# Interface mutations in a minibinder against YigI

The starting design is a 75-residue minibinder that lays two helices across the strands and an adjoining loop of the bacterial medium/long-chain acyl-CoA thioesterase YigI. All structures and outcomes here are computed predictions, not measurements.

Target sequence: MDAKYQEFLMGDFSQGFTKYIGMEAVSSSDGKFESRMVITENHRQQDGFVHAGAVSTLADHTAGYSAFTLAGEENQILTIEFKINFLAPAHGDSLVCRSEVIRSGRKIMVTESRVYDVNGGEEKMTALAIFTMAVVPKKELVR

Starting design: SDNLTPEERARDNREIVEALQDVIRRLREAGQSEASVQELADEIVGFVAGAPWANPELMAGLRQVMREAGLKVHN

Here is the predicted structure of the unmutated complex.
């Protein structure tokens, strides 16, 4: 991955909605992207757990950026479908998401997100998700 | 637009076929019901069928994946 493109992706990760809810890029390499989100009361559901919607959004966004590292700037990544498994409730101070391209392709990619609940510096996996993503040239999105 | 050589098209087809195989396997490993696996596999095949780069060899390969996985094939 080109160093300028990597810098672009790291800066591009948190804008608008994702910035509003506090998502941050941590690191990236070819086929991999790591993010975090500091948890505030606005992320918590009525019982104090991190809302499943916040977990799911972090997983999807981070997975998409792992795919961007391989797809290149001429392509858009669109989620076709995904399945997320909530393995344990999250109560921690932050979430960390580590996403990886499992199968790369010019038309379709398969990615995985592992989301960790971080409490007092200890990580515990709270969710695992599998994504099928379309790789679409940006020029084809504007006709 | 599709300006692929036959070799490039075959490679793209193989990548897509293998992606479907991978998704099916991983969903089952994650404990998803057969109904859920069927539904998500159908969504992927439907997306590919509607794409401008779809071709008969690709669609035949996807149907073969569905059959080998024991899933219904919608023709």
């Amino acid at each position: 991955m080109d160093a300028k493109y990597q810098e672009f992706l790291m800066g591009d990760f948190s804008q608008g909605f994702t910035k509003y809810i506090g998502m941050e890029a941590v690191s990236s390499s070819d086929g991999k992207f790591e993010s975090r989100m500091v948890i505030t009361e606005n992320h918590r559901q009525q019982d104090g757990f991190v809302h499943a919607g916040a977990v799911s959004t972090l997983a999807d966004h981070t997975a998409g950026y792992s795919a961007f590292t391989l797809a290149g700037e001429e392509n858009q990544i669109l989620t076709i479908e995904f399945k997320i498994n909530f393995l344990a409730p999250a109560h921690g101070d932050s979430l960390v998401c580590r996403s990886e391209v499992i199968r790369s392709g010019r038309k379709i990619m398969v990615t995985e997100s592992r989301v960790y609940d971080v409490n007092g510096g200890e990580e515990k996996m709270t969710a695992l998700a599998i994504f099928t993503m379309a790789v679409v040239p940006k020029k084809e999105l504007v006709r | 637009s599709d300006n692929l050589t036959p070799e490039e098209r075959a490679r793209d087809n193989r990548e897509i076929v293998e992606a479907l195989q991978d998704v099916i396997r991983r969903l089952r490993e994650a404990g998803q019901s057969e109904a859920s696996v069927q539904e998500l596999a159908d969504e992927i095949v439907g997306f590919v069928a509607g794409a401008p780069w779809a071709n008969p060899e690709l669609m035949a390969g996807l149907r073969q994946v569905m059959r080998e996985a024991g899933l219904k094939v919608h023709n």

On helix 1, binder D12, E18 and D22 form salt bridges with target R106 or R103, while binder I16 and V23 meet target I108 and V110. On helix 2, binder L40, I44 and F47 cover a patch including target I80, E81, K83 and T132. Each variant is made from, and compared with, the best design so far, called the incumbent.

## Acidic residues of helix 1 and the N-terminal loop

Relative to the starting design, E18W is predicted to bind about the same. Tryptophan gives up the salt bridge to target R103 but still lies against it, which may compensate. The mutation is not kept.

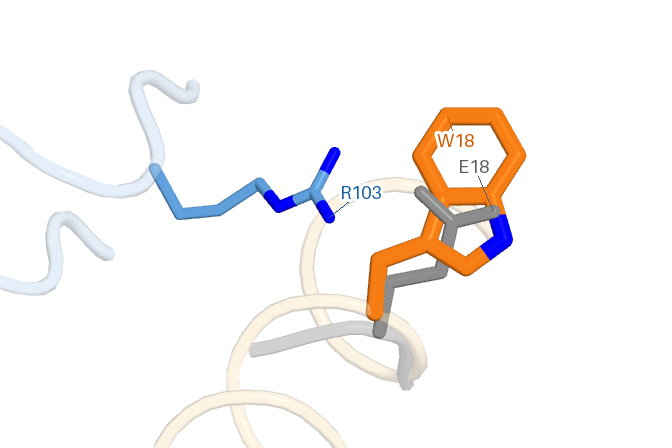
E18W beside target R103, with the old side chain in gray, the new one in orange and target residues in blue. In every panel, a dashed line is a polar contact in that particular model; some don't hold up in repeat predictions, and the text doesn't count them.

With D22P, the binder is predicted to hold the target far less tightly. The aspartate pairs with target R103, whereas the proline variant cannot be placed reliably. Proline removes the charge and a backbone hydrogen-bond donor, probably disturbing helix 1.

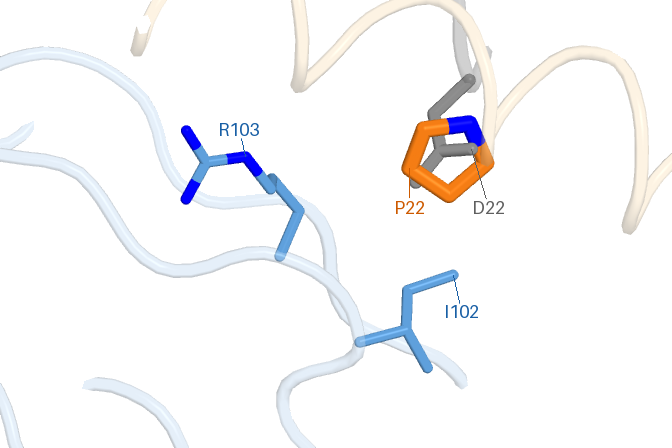
D22P with target I102 and R103.

For D2E, predicted binding improves. Aspartate in the binder's N-terminal loop makes no lasting contact, but glutamate forms salt bridges with target R106 and K107. Its extra methylene plausibly supplies the reach. This variant becomes the incumbent.

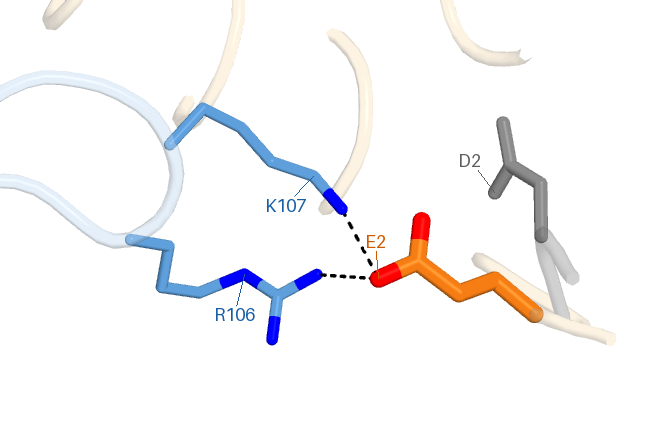
D2E with target R106 and K107.

## Helix 2 against the strands

Given I44L, modelled binding rises sharply. The side chain keeps target T132 and trades target E81 for I108, arguably a better partner for a hydrocarbon. Binder V23 and L27 gain contacts with target T132 and I130, respectively, while binder E18 and A19 lose some packing. I44L is carried forward.

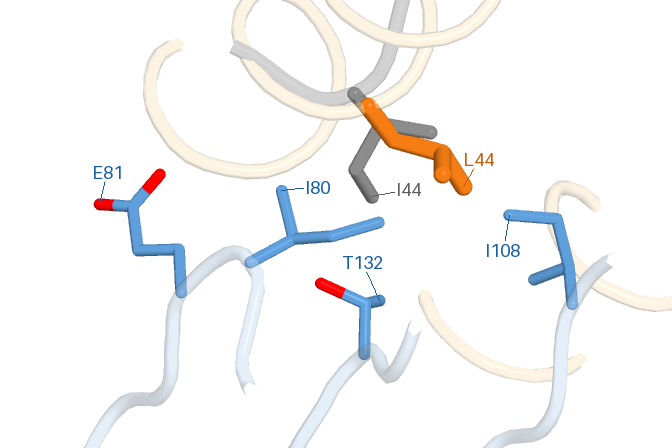
I44L with target I80, E81, I108 and T132.

Relative to the incumbent, F47Y is expected to bind about equally well and is set aside. Both rings rest on target I80, I108 and A134, so the added hydroxyl seems to be accommodated.

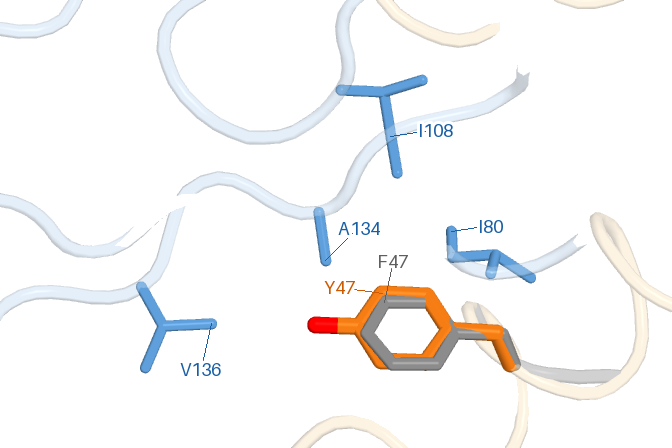
F47Y with target I80, I108, A134 and V136.

With L40S, the binder appears in the model to bind about as tightly. Leucine's packing against target E81, F82 and K83 gives way to hydrogen bonds with E81 and K83, and binder E39 and E43 no longer sit near the like-charged target E81. These changes may offset one another, and leucine stays.

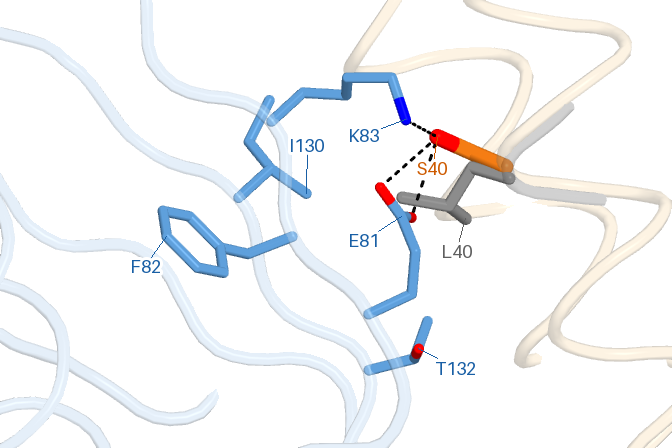
L40S with target E81, F82, K83, I130 and T132.

## The ends of helix 1

For R26S, computed binding deteriorates. Arginine lies against target I102 and I130, while serine touches only I130. Losing the long side chain probably costs more than is recovered by new packing at binder E18, A19 and D22.

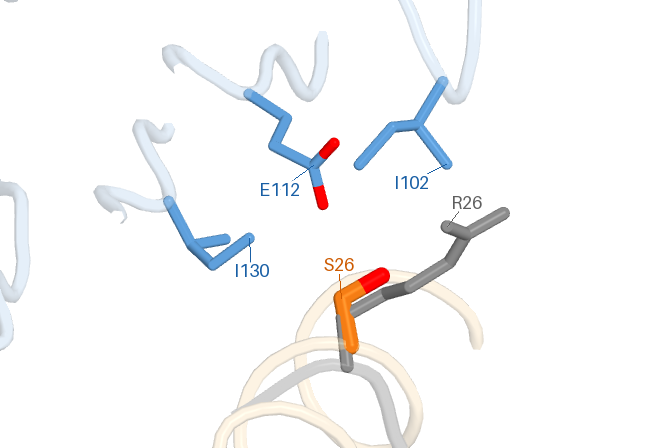
R26S with target I102, E112 and I130.

Predicted binding stays about level given D12E, which is not adopted. The salt bridge and packing both move from target R106 to K107, apparently an even exchange of basic partners.

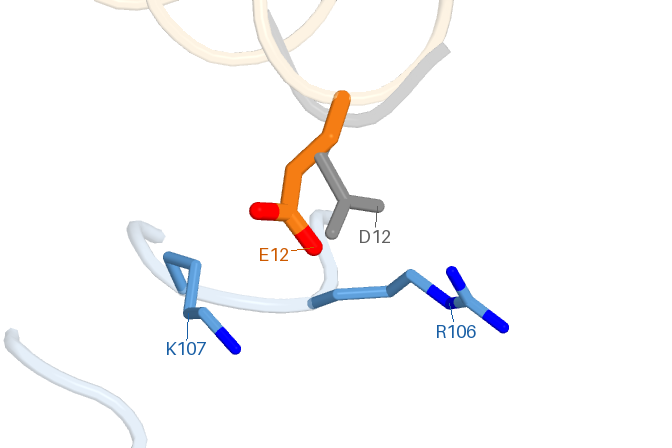
D12E with target R106 and K107.

## The middle of helix 1 and the adjoining face

Relative to the incumbent, A19E/L40Y/W53E is predicted to bind far worse. Beforehand, binder A19 grazes target R103, I108 and V110, binder L40 covers target E81 to K83, and binder W53 leans on target K107. The variant has no dependable bound arrangement, and no single mutation can be blamed.

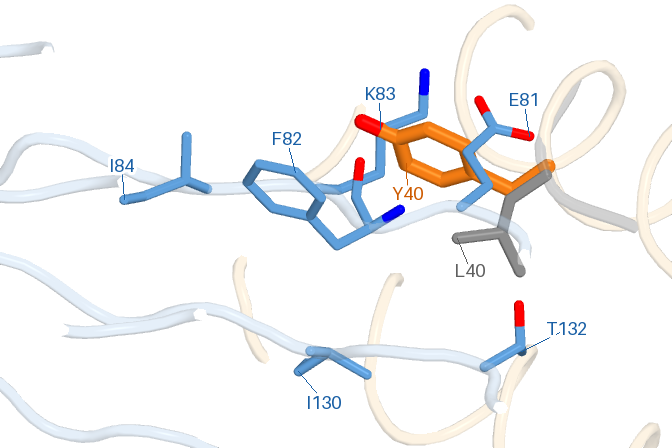
L40Y, with the variant laid onto the earlier design's pose, beside target E81, F82, K83, I84, I130 and T132.

With E18Y/A19E/L44H, the binder is expected to bind much less tightly. The mutations remove the acid paired with target R103, add a charge near target I108 and V110, and put a polar ring where leucine meets target I108 and T132. The placement is uncertain, and their separate effects are unresolved.

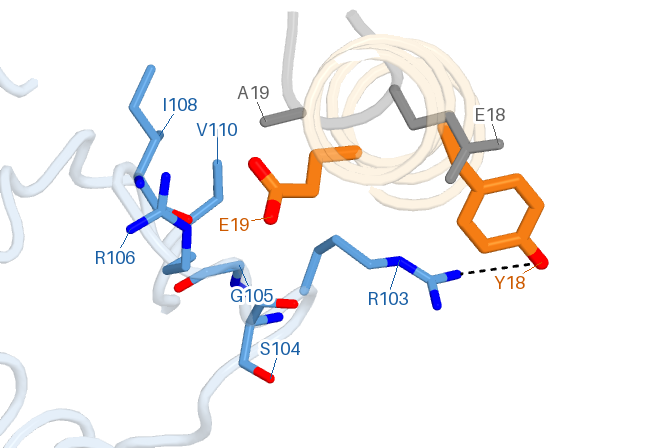
A19E and E18Y with target R103, S104, G105, R106, I108 and V110.

For A19Q alone, modelled binding deteriorates severely, again without a trustworthy pose. Alanine's light contact with target R103, I108 and V110 may reflect a space too tight for a long polar side chain. That could also contribute to the results of both A19E variants.

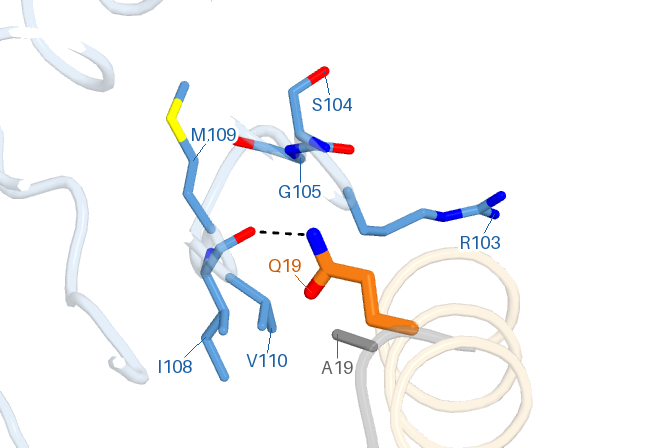
A19Q with target R103, S104, G105, I108, M109 and V110.

## Around target E81 and K83

Given L40S/L44I/F47Y, predicted binding rises, and all three mutations are carried forward. Serine replaces packing with hydrogen bonds to target E81 and K83, isoleucine returns to target E81 and T132, and tyrosine keeps the ring's contacts. Binder E39 and E43 no longer crowd target E81. Singly, L40S and F47Y are about neutral, and the earlier comparison at position 44 strongly favors leucine. The effects therefore seem interdependent, in a way the contacts do not fully explain.

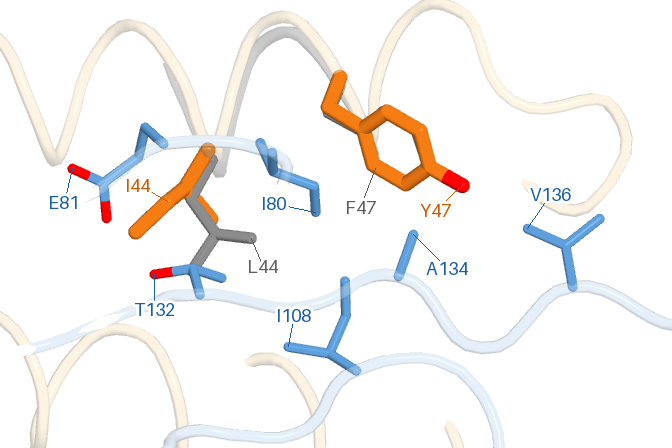
F47Y and L44I with target I80, E81, I108, T132, A134 and V136.

Relative to this new incumbent, S40Q is computed to bind far worse. Glutamine keeps a hydrogen bond to target E81 and reaches the backbone of target F82, but loses the bond to target K83. Binder L27 also leaves target I130, suggesting that the longer side chain shifts the fit.

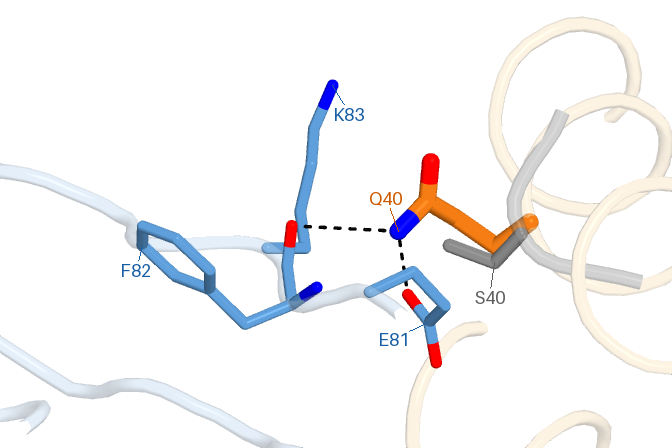
S40Q with target E81, F82 and K83.

With D22E/E39F/S40L, the binder is predicted to bind far less tightly. Binder E22 retains the bridge to target R103 and adds packing on it and on target I102. Position 39 loses its faint contact with target K83, and leucine replaces serine's two hydrogen bonds with packing. Binder L27 again parts from target I130, but the loss cannot be assigned to one mutation.

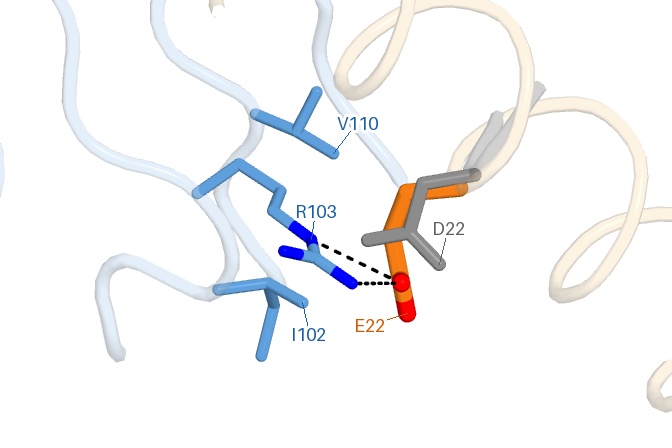
D22E with target I102, R103 and V110.

For E39D, expected binding is essentially unchanged, and glutamate is retained. A glancing contact with target K83 becomes a salt bridge, whose benefit may be offset by the cost of shedding water.

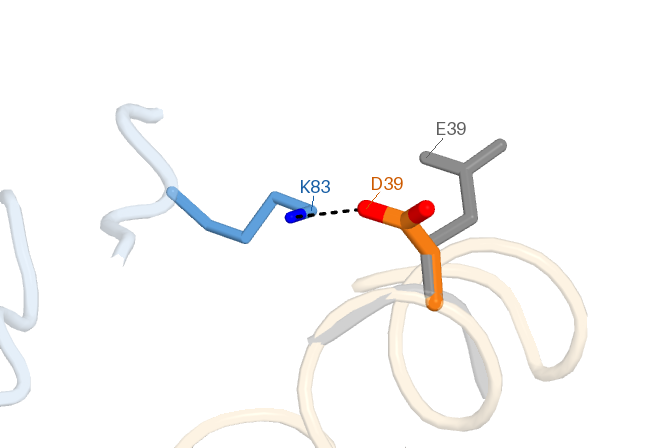
E39D with target K83.

Modelled binding drops steeply given S40F. The ring touches target E81, F82, K83 and T132 but cannot make serine's hydrogen bonds. Binder I16 and I44 lose target I108 and E81, respectively, so the added bulk probably disturbs both helices.

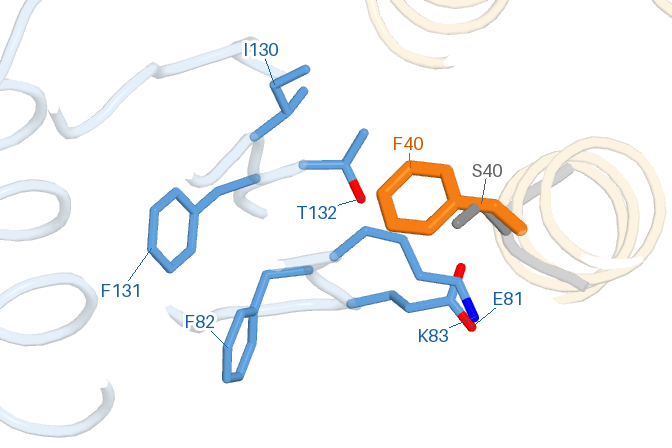
S40F with target E81, F82, K83, I130, F131 and T132.

## Helix 1 beside the target's basic loop

Relative to the incumbent that now carries S40 and Y47, D12E is again predicted to bind about the same and is not kept. As before, the acid switches from target R106 to K107, suggesting that either partner serves.

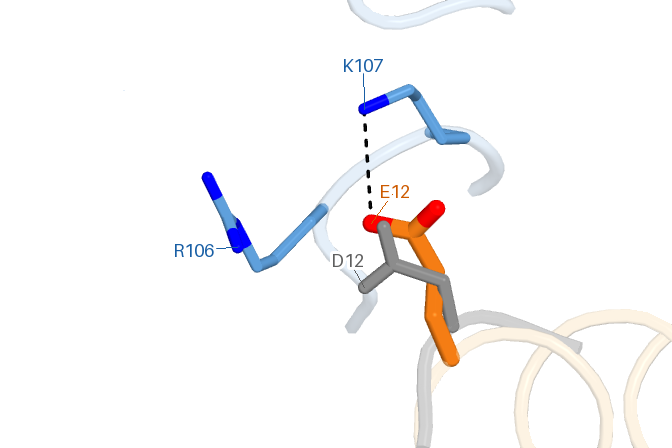
D12E with target R106 and K107.

With I16V, the binder appears in the model to bind about as tightly, and isoleucine stays. The shorter valine loses target K107 but holds target I108, which binder A19 now also contacts, perhaps making up the difference.

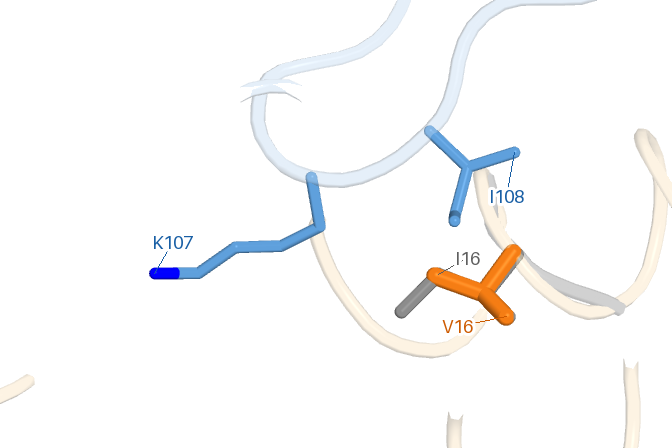
I16V with target K107 and I108.

## The interface as a whole

The best design is the incumbent produced by L40S/L44I/F47Y. It differs from the start by D2E/L40S/F47Y and is predicted to bind far better, with a confidently modelled interface.

Final design: SENLTPEERARDNREIVEALQDVIRRLREAGQSEASVQESADEIVGYVAGAPWANPELMAGLRQVMREAGLKVHN

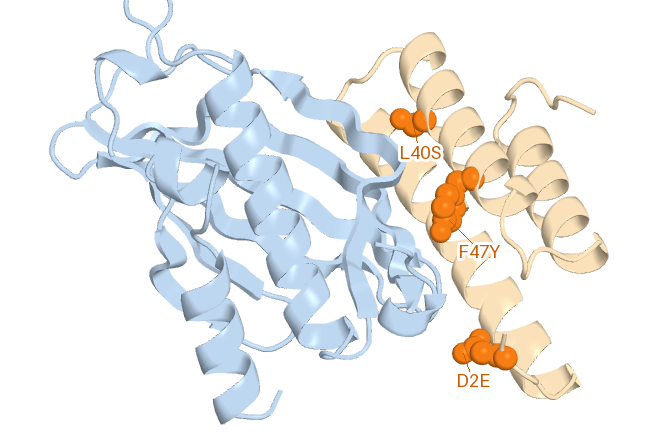
The final complex, with the target in pale blue, the binder in pale orange and side chains that differ from the start as orange spheres.

The predictions favor a hydrophobic center bordered by acids that face target R103, R106 and K107. On the binder, those acids are glutamate at position 2, either acid at 12 and aspartate at 22, while the charge at 18 can give way to tryptophan. The center takes aliphatic side chains at binder positions 16, 23, 27 and 44, and phenylalanine or tyrosine at 47 over target I80, I108 and A134. Arginine at binder position 26 provides reach to target I102.

Opposite target E81 and K83, the favored arrangement is a small hydrogen-bonding serine at binder position 40, together with I44 and Y47, and these three positions are best judged as a set. The predictions argue against glutamine or phenylalanine at 40 in that setting, a long polar replacement for alanine at 19, proline at 22 and shortening to serine at 26.